Student: The target comes from Streptomyces linear gramicidin synthase subunit D: MESEMLALVARIWRDVLAVETIEPTDDFFELGGHSLLGSQVLARLGKETGARLSLRLFAECPTLESFAHAVDAEVRAGRR

The starting binder is this nanobody: QVQLQESGGGLVQAGGSLRLSCAKSGRPLVVIDMGWFRQAPGKEREFVAAITRSGGSTNYADSVKGRFTILRDKGMNTAYLQMNSLEPEDTAVYYCAAMMIGEDEDEDGFFWGQGTQVTVSS

Computed backbone of the complex, before any changes:
């Protein structure tokens, strides 16, 4: 996983969740996230990366590092 | 099609309790999380509480922590909001909301109920 992807995802999570700091092991939902905020994260990431991203990622990968890893994998797999 | 239907709203005196229910019906989409939002007259809709399918994590707005409890059944077909120590400021229309996924990403979405009125009299 590229450090650039982790940094991008962390920035977007901080903005959307309105928190000052985030650790790689922090869980989106424990930080005050919910599916509506999750959809905002996905919209921003879709715009920045061009990847087609699903809210399923939050269900399967709720921590910052796991989510960022999943996003990176989707970007590398390409898109239609 | 899929529907979310709230019930359990009504008029209650300050200090009282209500339990709201939200039932999912229709297509068998998988619920990822379920939650409650509320909107008072002249105000923006605000988050109240949510519970996730996986791990059962709960999240609450600061204004309701310690007073409200969100619960769910095992299948995430029904969520409940137990509201204790109600205050006049809790008066609002309460909306159930859920993130659901289908077999196909085109079916995924964030779904809302029609709302149920909660009125807390002083």
């Amino acid at each position: 996983m590229e450090s650039e992807m982790l940094a991008l995802v962390a920035r977007i999570w901080r903005d959307v969740l309105a928190v000052e700091t985030i650790e790689p092991t922090d869980d989106f939902f424990e930080l005050g996230g919910h599916s509506l905020l999750g959809s905002q994260v996905l919209a921003r990431l879709g715009k920045e990366t061009g990847a087609r991203l699903s809210l399923r990622l939050f269900a399967e990968c709720p921590t910052l590092e796991s989510f960022a890893h999943a996003v990176d994998a989707e970007v590398r797999a390409g898109r239609r | 099609q899929v529907q979310l239907q709230e019930s359990g709203g009504g008029l209650v005196q300050a200090g009282g309790s209500l339990r709201l229910s939200c039932a999912k019906s229709g297509r068998p989409l998988v619920v990822i999380d379920m939650g409650w939002f509320r909107q008072a007259p002249g105000k923006e809709r605000e988050f109240v509480a949510a519970i996730t399918r996986s791990g059962g994590s709960t999240n609450y707005a600061d204004s309701v922590k310690g007073r409200f409890t969100i619960l769910r059944d095992k299948g995430m077909n029904t969520a409940y909001l137990q509201m204790n120590s109600l205050e006049p400021e809790d008066t609002a229309v309460y909306y159930c909301a859920a993130m659901m996924i289908g077999e196909d990403e085109d079916e995924d979405g964030f779904f809302w109920g029609q709302g149920t009125q909660v009125t807390v009299s002083s």

How does it sit on the target?

Tutor: It has no reliably predicted position. All structures and outcomes here are computed, so effects on binding are plausible guesses, not measurements. We number residues sequentially along each chain, without an antibody scheme, and compare each round with the parent sequence, the best design so far.

Student: The first round is I32->V + I101->Q + D104->Q + D108->W, across CDR1 and CDR3. What happens?

Tutor: None of these residues has a dependable contact to begin with. The variant comes out behind in the prediction and is still unplaced, so no single edit can be blamed.

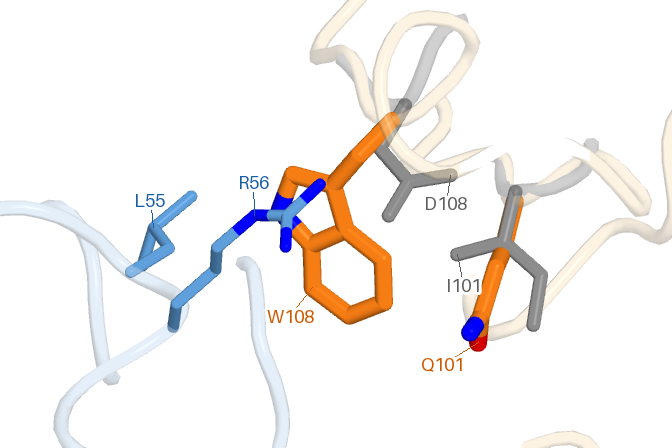
Binder edits D108->W and I101->Q, overlaid near target L55 and R56, with old side chains gray, new ones orange and target residues blue. Throughout, dashed lines are the polar contacts of just the one model drawn; the text goes by what most predictions agree on, which may be fewer bonds.

Student: What about S54->D + N59->L in CDR2, together with G102->K + F110->Y in CDR3?

Tutor: These positions also lack known partners. The combination is inferior by the score, and with no trustworthy pose, contacts cannot say why.

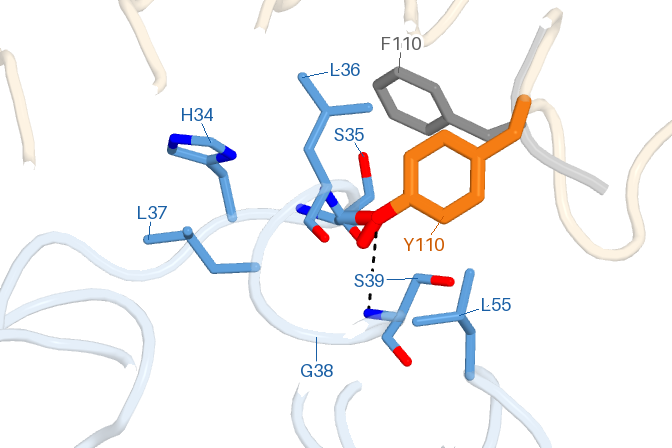
Binder edit F110->Y near target H34, S35, L36 and L55.

Student: And D33->I alone, in CDR1?

Tutor: The aspartate has no established contact. Trading its charge for a branched hydrocarbon puts the design behind in the prediction, with its placement still uncertain.

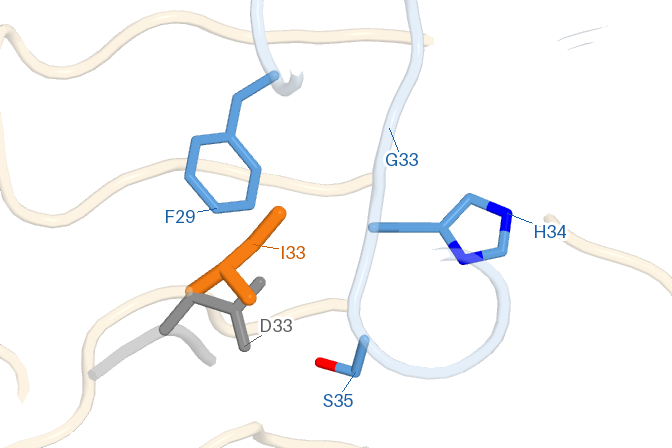
Binder edit D33->I near target F29, G33, H34 and S35.

Student: What does F110->Y do by itself?

Tutor: It adds a hydroxyl to a ring with no assigned partner. The score is about level, no pose emerges, and the parent sequence stays. The earlier loss therefore probably involves the edits that accompanied this one.

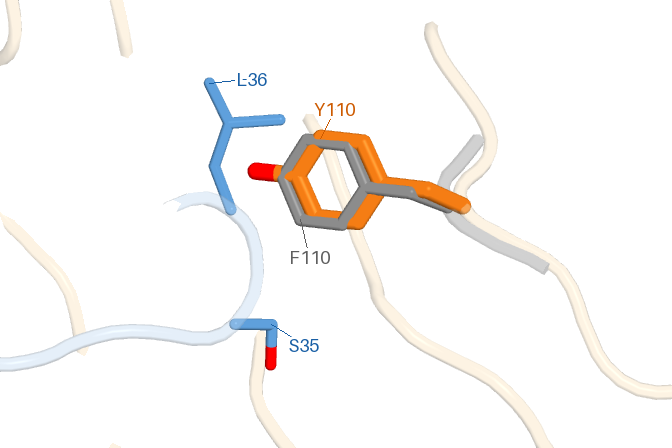
Binder edit F110->Y beside target S35 and L36.

Student: How does M99->S in CDR3 fare?

Tutor: We cannot yet say what the methionine touches. Serine is inferior by the score and leaves the binder unplaced. Losing a long nonpolar side chain may matter, but no contacts support that here.

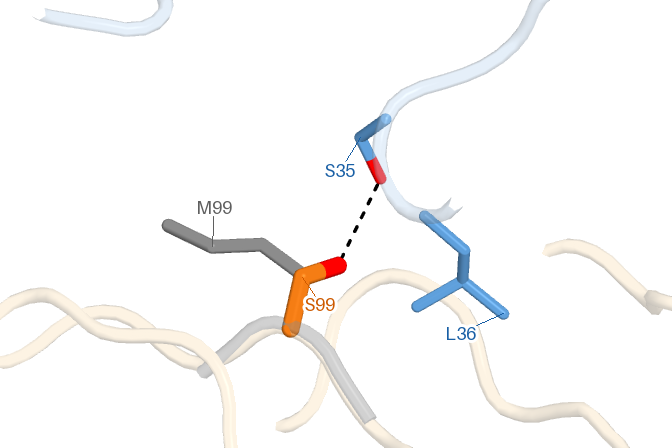
Binder edit M99->S, overlaid near target S35 and L36.

Student: Next is S57->I, in CDR2.

Tutor: The serine has no dependable partner. Isoleucine comes out ahead in the prediction, and this becomes the parent sequence. There is now a credible pose, with I57 resting against the target's F29 and E30. Its larger hydrocarbon surface probably covers the phenylalanine ring and the nonpolar stem of the glutamate better than serine can.

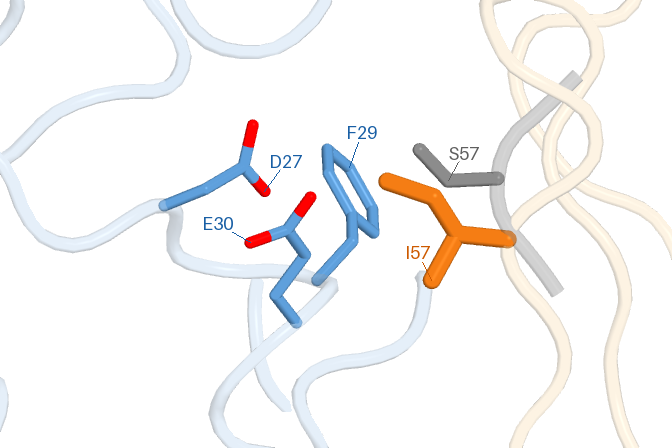
Binder edit S57->I beside target D27, F29 and E30.

Student: With that pose in hand, what about M99->R?

Tutor: M99 lies against the target's S35 and L55. Arginine is far inferior by the score, and the pose becomes unreliable. It is long and flexible like methionine, but its charge is probably costly to bury beside a leucine.

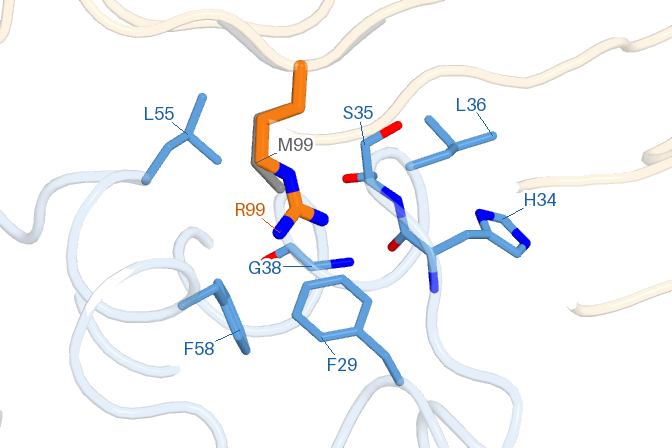
Binder edit M99->R, overlaid near target F29, H34, S35 and L55.

Student: And G102->I, further along CDR3?

Tutor: The glycine's backbone forms a hydrogen bond with the target's R56. The variant comes out far behind in the prediction and loses its defined placement. Glycine permits tight approaches and unusual backbone angles, so a branched side chain may disturb the turn that presents this bond.

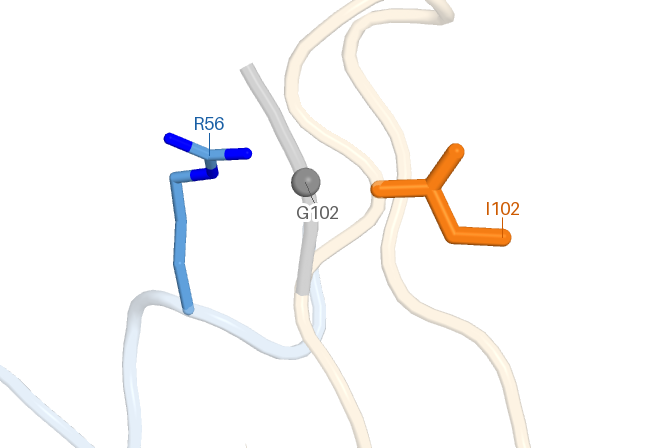
Binder edit G102->I, overlaid near target R56.

Student: What if the binder gets an aromatic ring through I57->F?

Tutor: I57 covers the target's F29 and E30. Phenylalanine comes out roughly even in the prediction, so the parent sequence keeps isoleucine. The ring retains both neighbours and also reaches the target's D27. Either hydrophobe apparently serves, and an extra contact need not bring a gain.

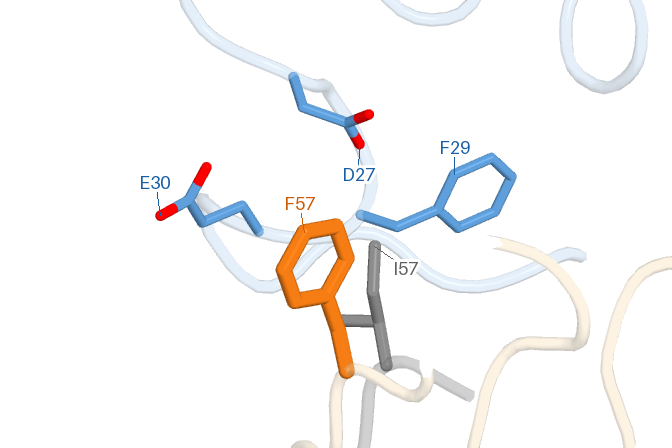
Binder edit I57->F beside target D27, F29 and E30.

Student: How about G102->T?

Tutor: Again we start from the backbone bond to the target's R56. Threonine is far inferior by the score, with no dependable pose. It is polar and smaller than isoleucine, but both branch close to the backbone, which suggests a problem of room or loop shape.

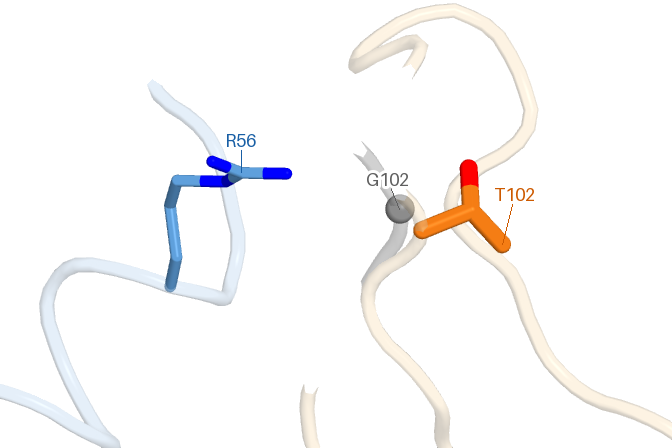
Binder edit G102->T near target R56.

Student: The next round is all CDR3: A98->L + E105->L + D108->Y + F110->S.

Tutor: On the target, A98 grazes S35, E105 leans on S54, and F110 sits against S35 and L36. D108 hydrogen-bonds to the target's S54 and forms a salt bridge with its R56. This variant falls far behind in the prediction and cannot be placed. Removing a charge pair and a packing ring could each hurt, but their effects cannot be separated.

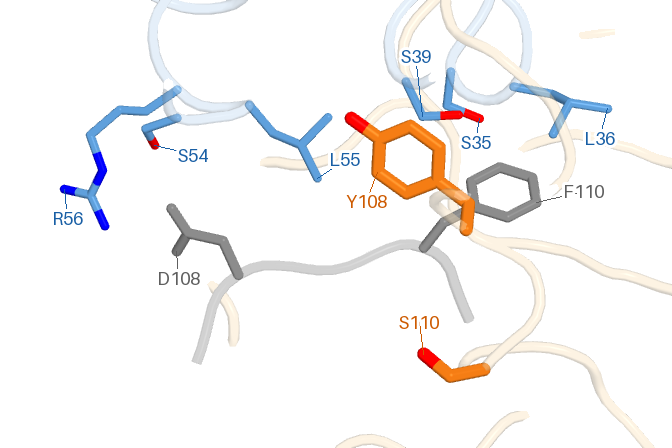
Binder edits D108->Y and F110->S, overlaid near target S35, L36, S54 and R56.

Student: What about D33->S + A50->L + I57->L + N59->E, in CDR1 and CDR2?

Tutor: D33 meets the target's H34 and S35, hydrogen-bonding to the serine's side chain and backbone. A50 brushes target H34, and I57 covers target F29 and E30. N59 bonds to the target backbone at F29 and G33 while touching G32. By the score the set is far inferior, and the pose is lost. One suspect is glutamate at 59, which cannot donate hydrogen bonds as asparagine's amide does, though that edit is not isolated.

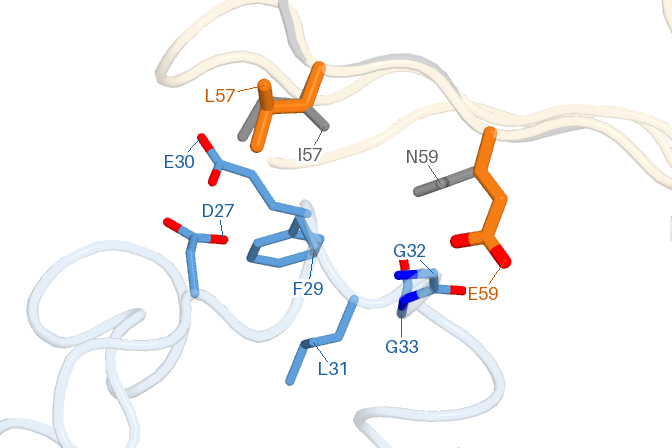
Binder edits N59->E and I57->L, overlaid near target F29, E30, G32 and G33.

Student: And D33->G + I57->D + D104->N + F110->D?

Tutor: D33, I57 and F110 have the contacts just described, while CDR3's D104 only skims the target's R56. The prediction puts this variant far behind, without a reliable pose. Two hydrophobic packing residues become acids, one beside the target's acidic E30. That is a plausible cause, but any of the edits could contribute.

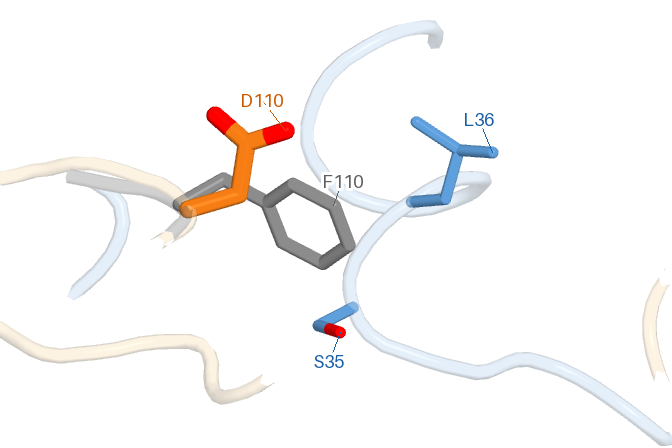
Binder edit F110->D, overlaid near target S35 and L36.

Student: What does D33->Q do alone?

Tutor: It replaces the aspartate that touches the target's H34 and hydrogen-bonds to its S35. Glutamine is far superior by the score and joins the parent sequence. Q33 gives up S35, lies against the target's F29 and H34, and bonds to the backbone of target G33.

Neighbours shift too. Binder I32 gains target F29, and M99 gains target H34 while leaving L55. Binder F110 leaves target L36, N59 loses its bond to target G33, and E105 comes near the target's like-charged E74. A longer, neutral amide probably suits this aromatic patch because it can both pack and donate a hydrogen bond. Isoleucine can only pack, although it was tried in a different parent sequence.

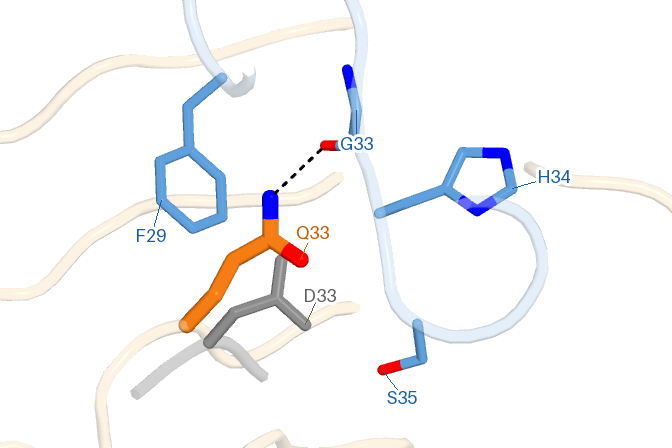
Binder edit D33->Q beside target F29, G33, H34 and S35.

Student: What about the same amide in CDR3, M99->Q?

Tutor: M99 now nestles against the target's F29, H34 and S35. Glutamine comes out far behind in the prediction, and the placement becomes uncertain. Serine, arginine and glutamine all lose here, which suggests that this position needs methionine's nonpolar character as well as its reach.

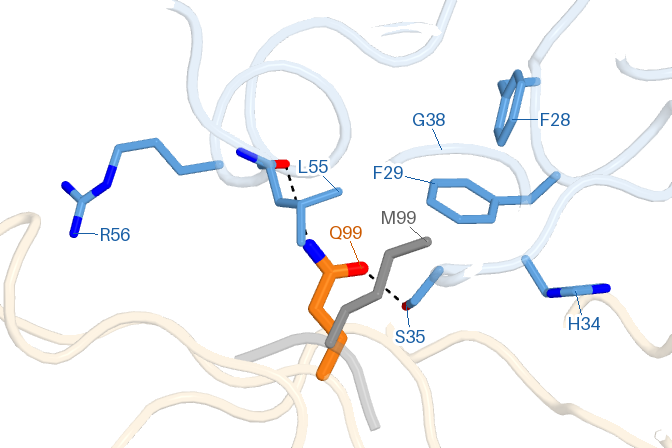
Binder edit M99->Q near target F29, H34, S35 and L55.

Student: Next comes R53->W + M100->L + D104->N + G109->R.

Tutor: R53 in CDR2 has no consistent partner. In CDR3, M100 and G109 graze the target's L55, and D104 now bonds through its backbone to the target's R56. The set is superior by the score, and all four edits enter the parent sequence. W53 still has no regular partner, L100 and R109 still graze target L55, and N104 keeps the backbone bond. These unchanged contacts do not explain the gain, and no one edit can take the credit.

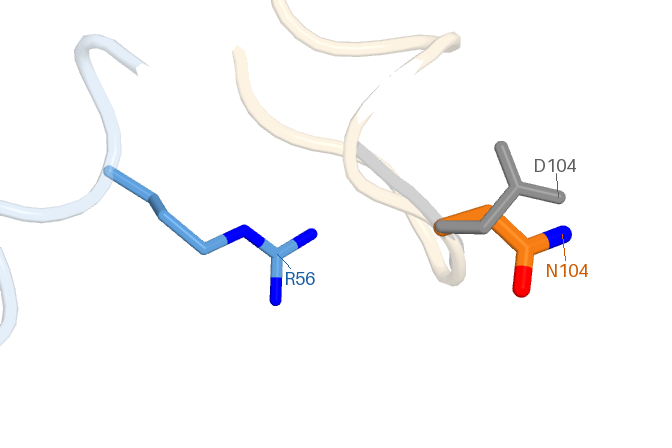
Binder edit D104->N beside target R56.

Student: How does F110->R fare?

Tutor: The ring now lies across the target's S35, G38, S39, L42 and L55. Arginine is far inferior by the score, although a pose survives. R110 touches target S35 and L36 and hydrogen-bonds to S39. Elsewhere, binder Q33 gains a bond to the backbone of target S35, M99 trades target H34 for L55, and D108 packs against target S54. Binder I32 loses target F29, and I101 loses target L55. The new hydrogen bonds apparently cannot make up for a ring seated against the target's leucines.

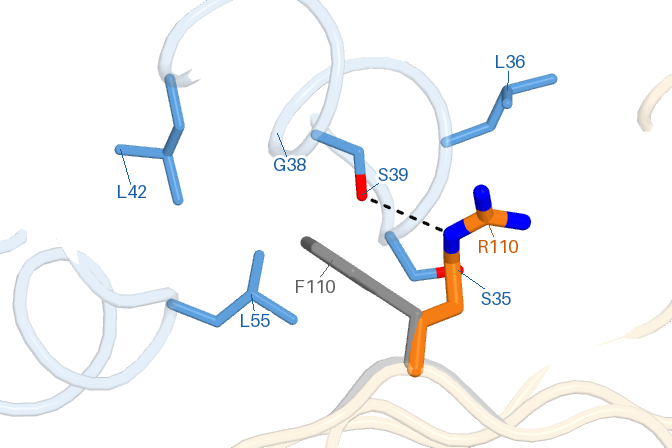
Binder edit F110->R among target S35, L36, G38, S39, L42 and L55.

Student: And I101->Q, in CDR3?

Tutor: I101 rests on the target's L55 and R56. The variant comes out far behind in the prediction and has no trustworthy pose. A polar amide is probably a poor substitute for hydrocarbon against the leucine and the arginine's nonpolar stem.

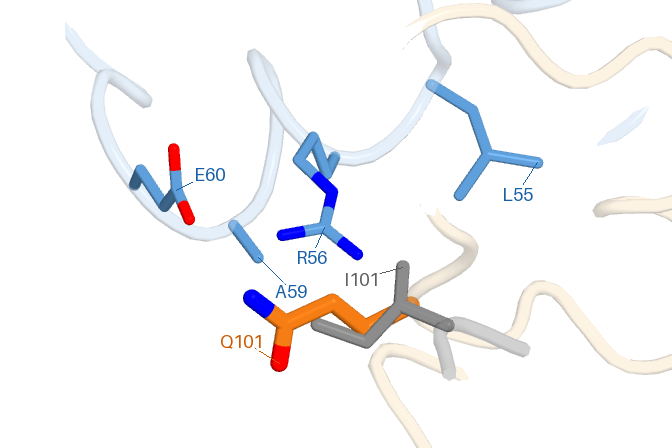
Binder edit I101->Q, overlaid near target L55, R56 and A59.

Student: Which design is best overall?

Tutor: The one carrying D33->Q + R53->W + S57->I + M100->L + D104->N + G109->R. It is far superior to the start by the score and has a confidently predicted interface, though whether it really binds is unknown.

Its sequence is: QVQLQESGGGLVQAGGSLRLSCAKSGRPLVVIQMGWFRQAPGKEREFVAAITWSGGITNYADSVKGRFTILRDKGMNTAYLQMNSLEPEDTAVYYCAAMLIGENEDEDRFFWGQGTQVTVSS

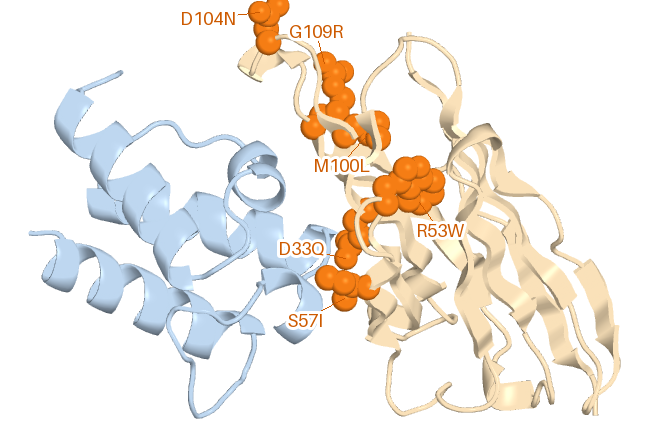
The whole final complex, with the target pale blue, the binder pale orange and side chains that differ from the start as orange spheres.

Student: So what does this target want from a binder?

Tutor: The predictions favor nonpolar cover around the target's F29 and H34, supported by neutral hydrogen bonding. That means isoleucine or phenylalanine at binder position 57, methionine at 99 and glutamine at 33. Binder I32 and T52 also touch F29, and N59 bonds to its backbone. From the framework, F37 and F47 meet target H34, while F37 and W112 meet target L36, though none of these framework residues is varied.

On the helical surface around the target's L42 and L55, they favor an aromatic ring at binder position 110, with isoleucine at 101 against L55 and R56. The target's R56 also takes backbone hydrogen bonds from binder G102 and N104 and a salt bridge from D108. Glycine is preferred at 102, while the value of that salt bridge is never tested alone.

The predictions argue against polar or charged replacements at binder positions 99 and 101, arginine at 110, and branched side chains at 102. Acids at 57 and 110 are suspect too, but that evidence comes only from combined edits.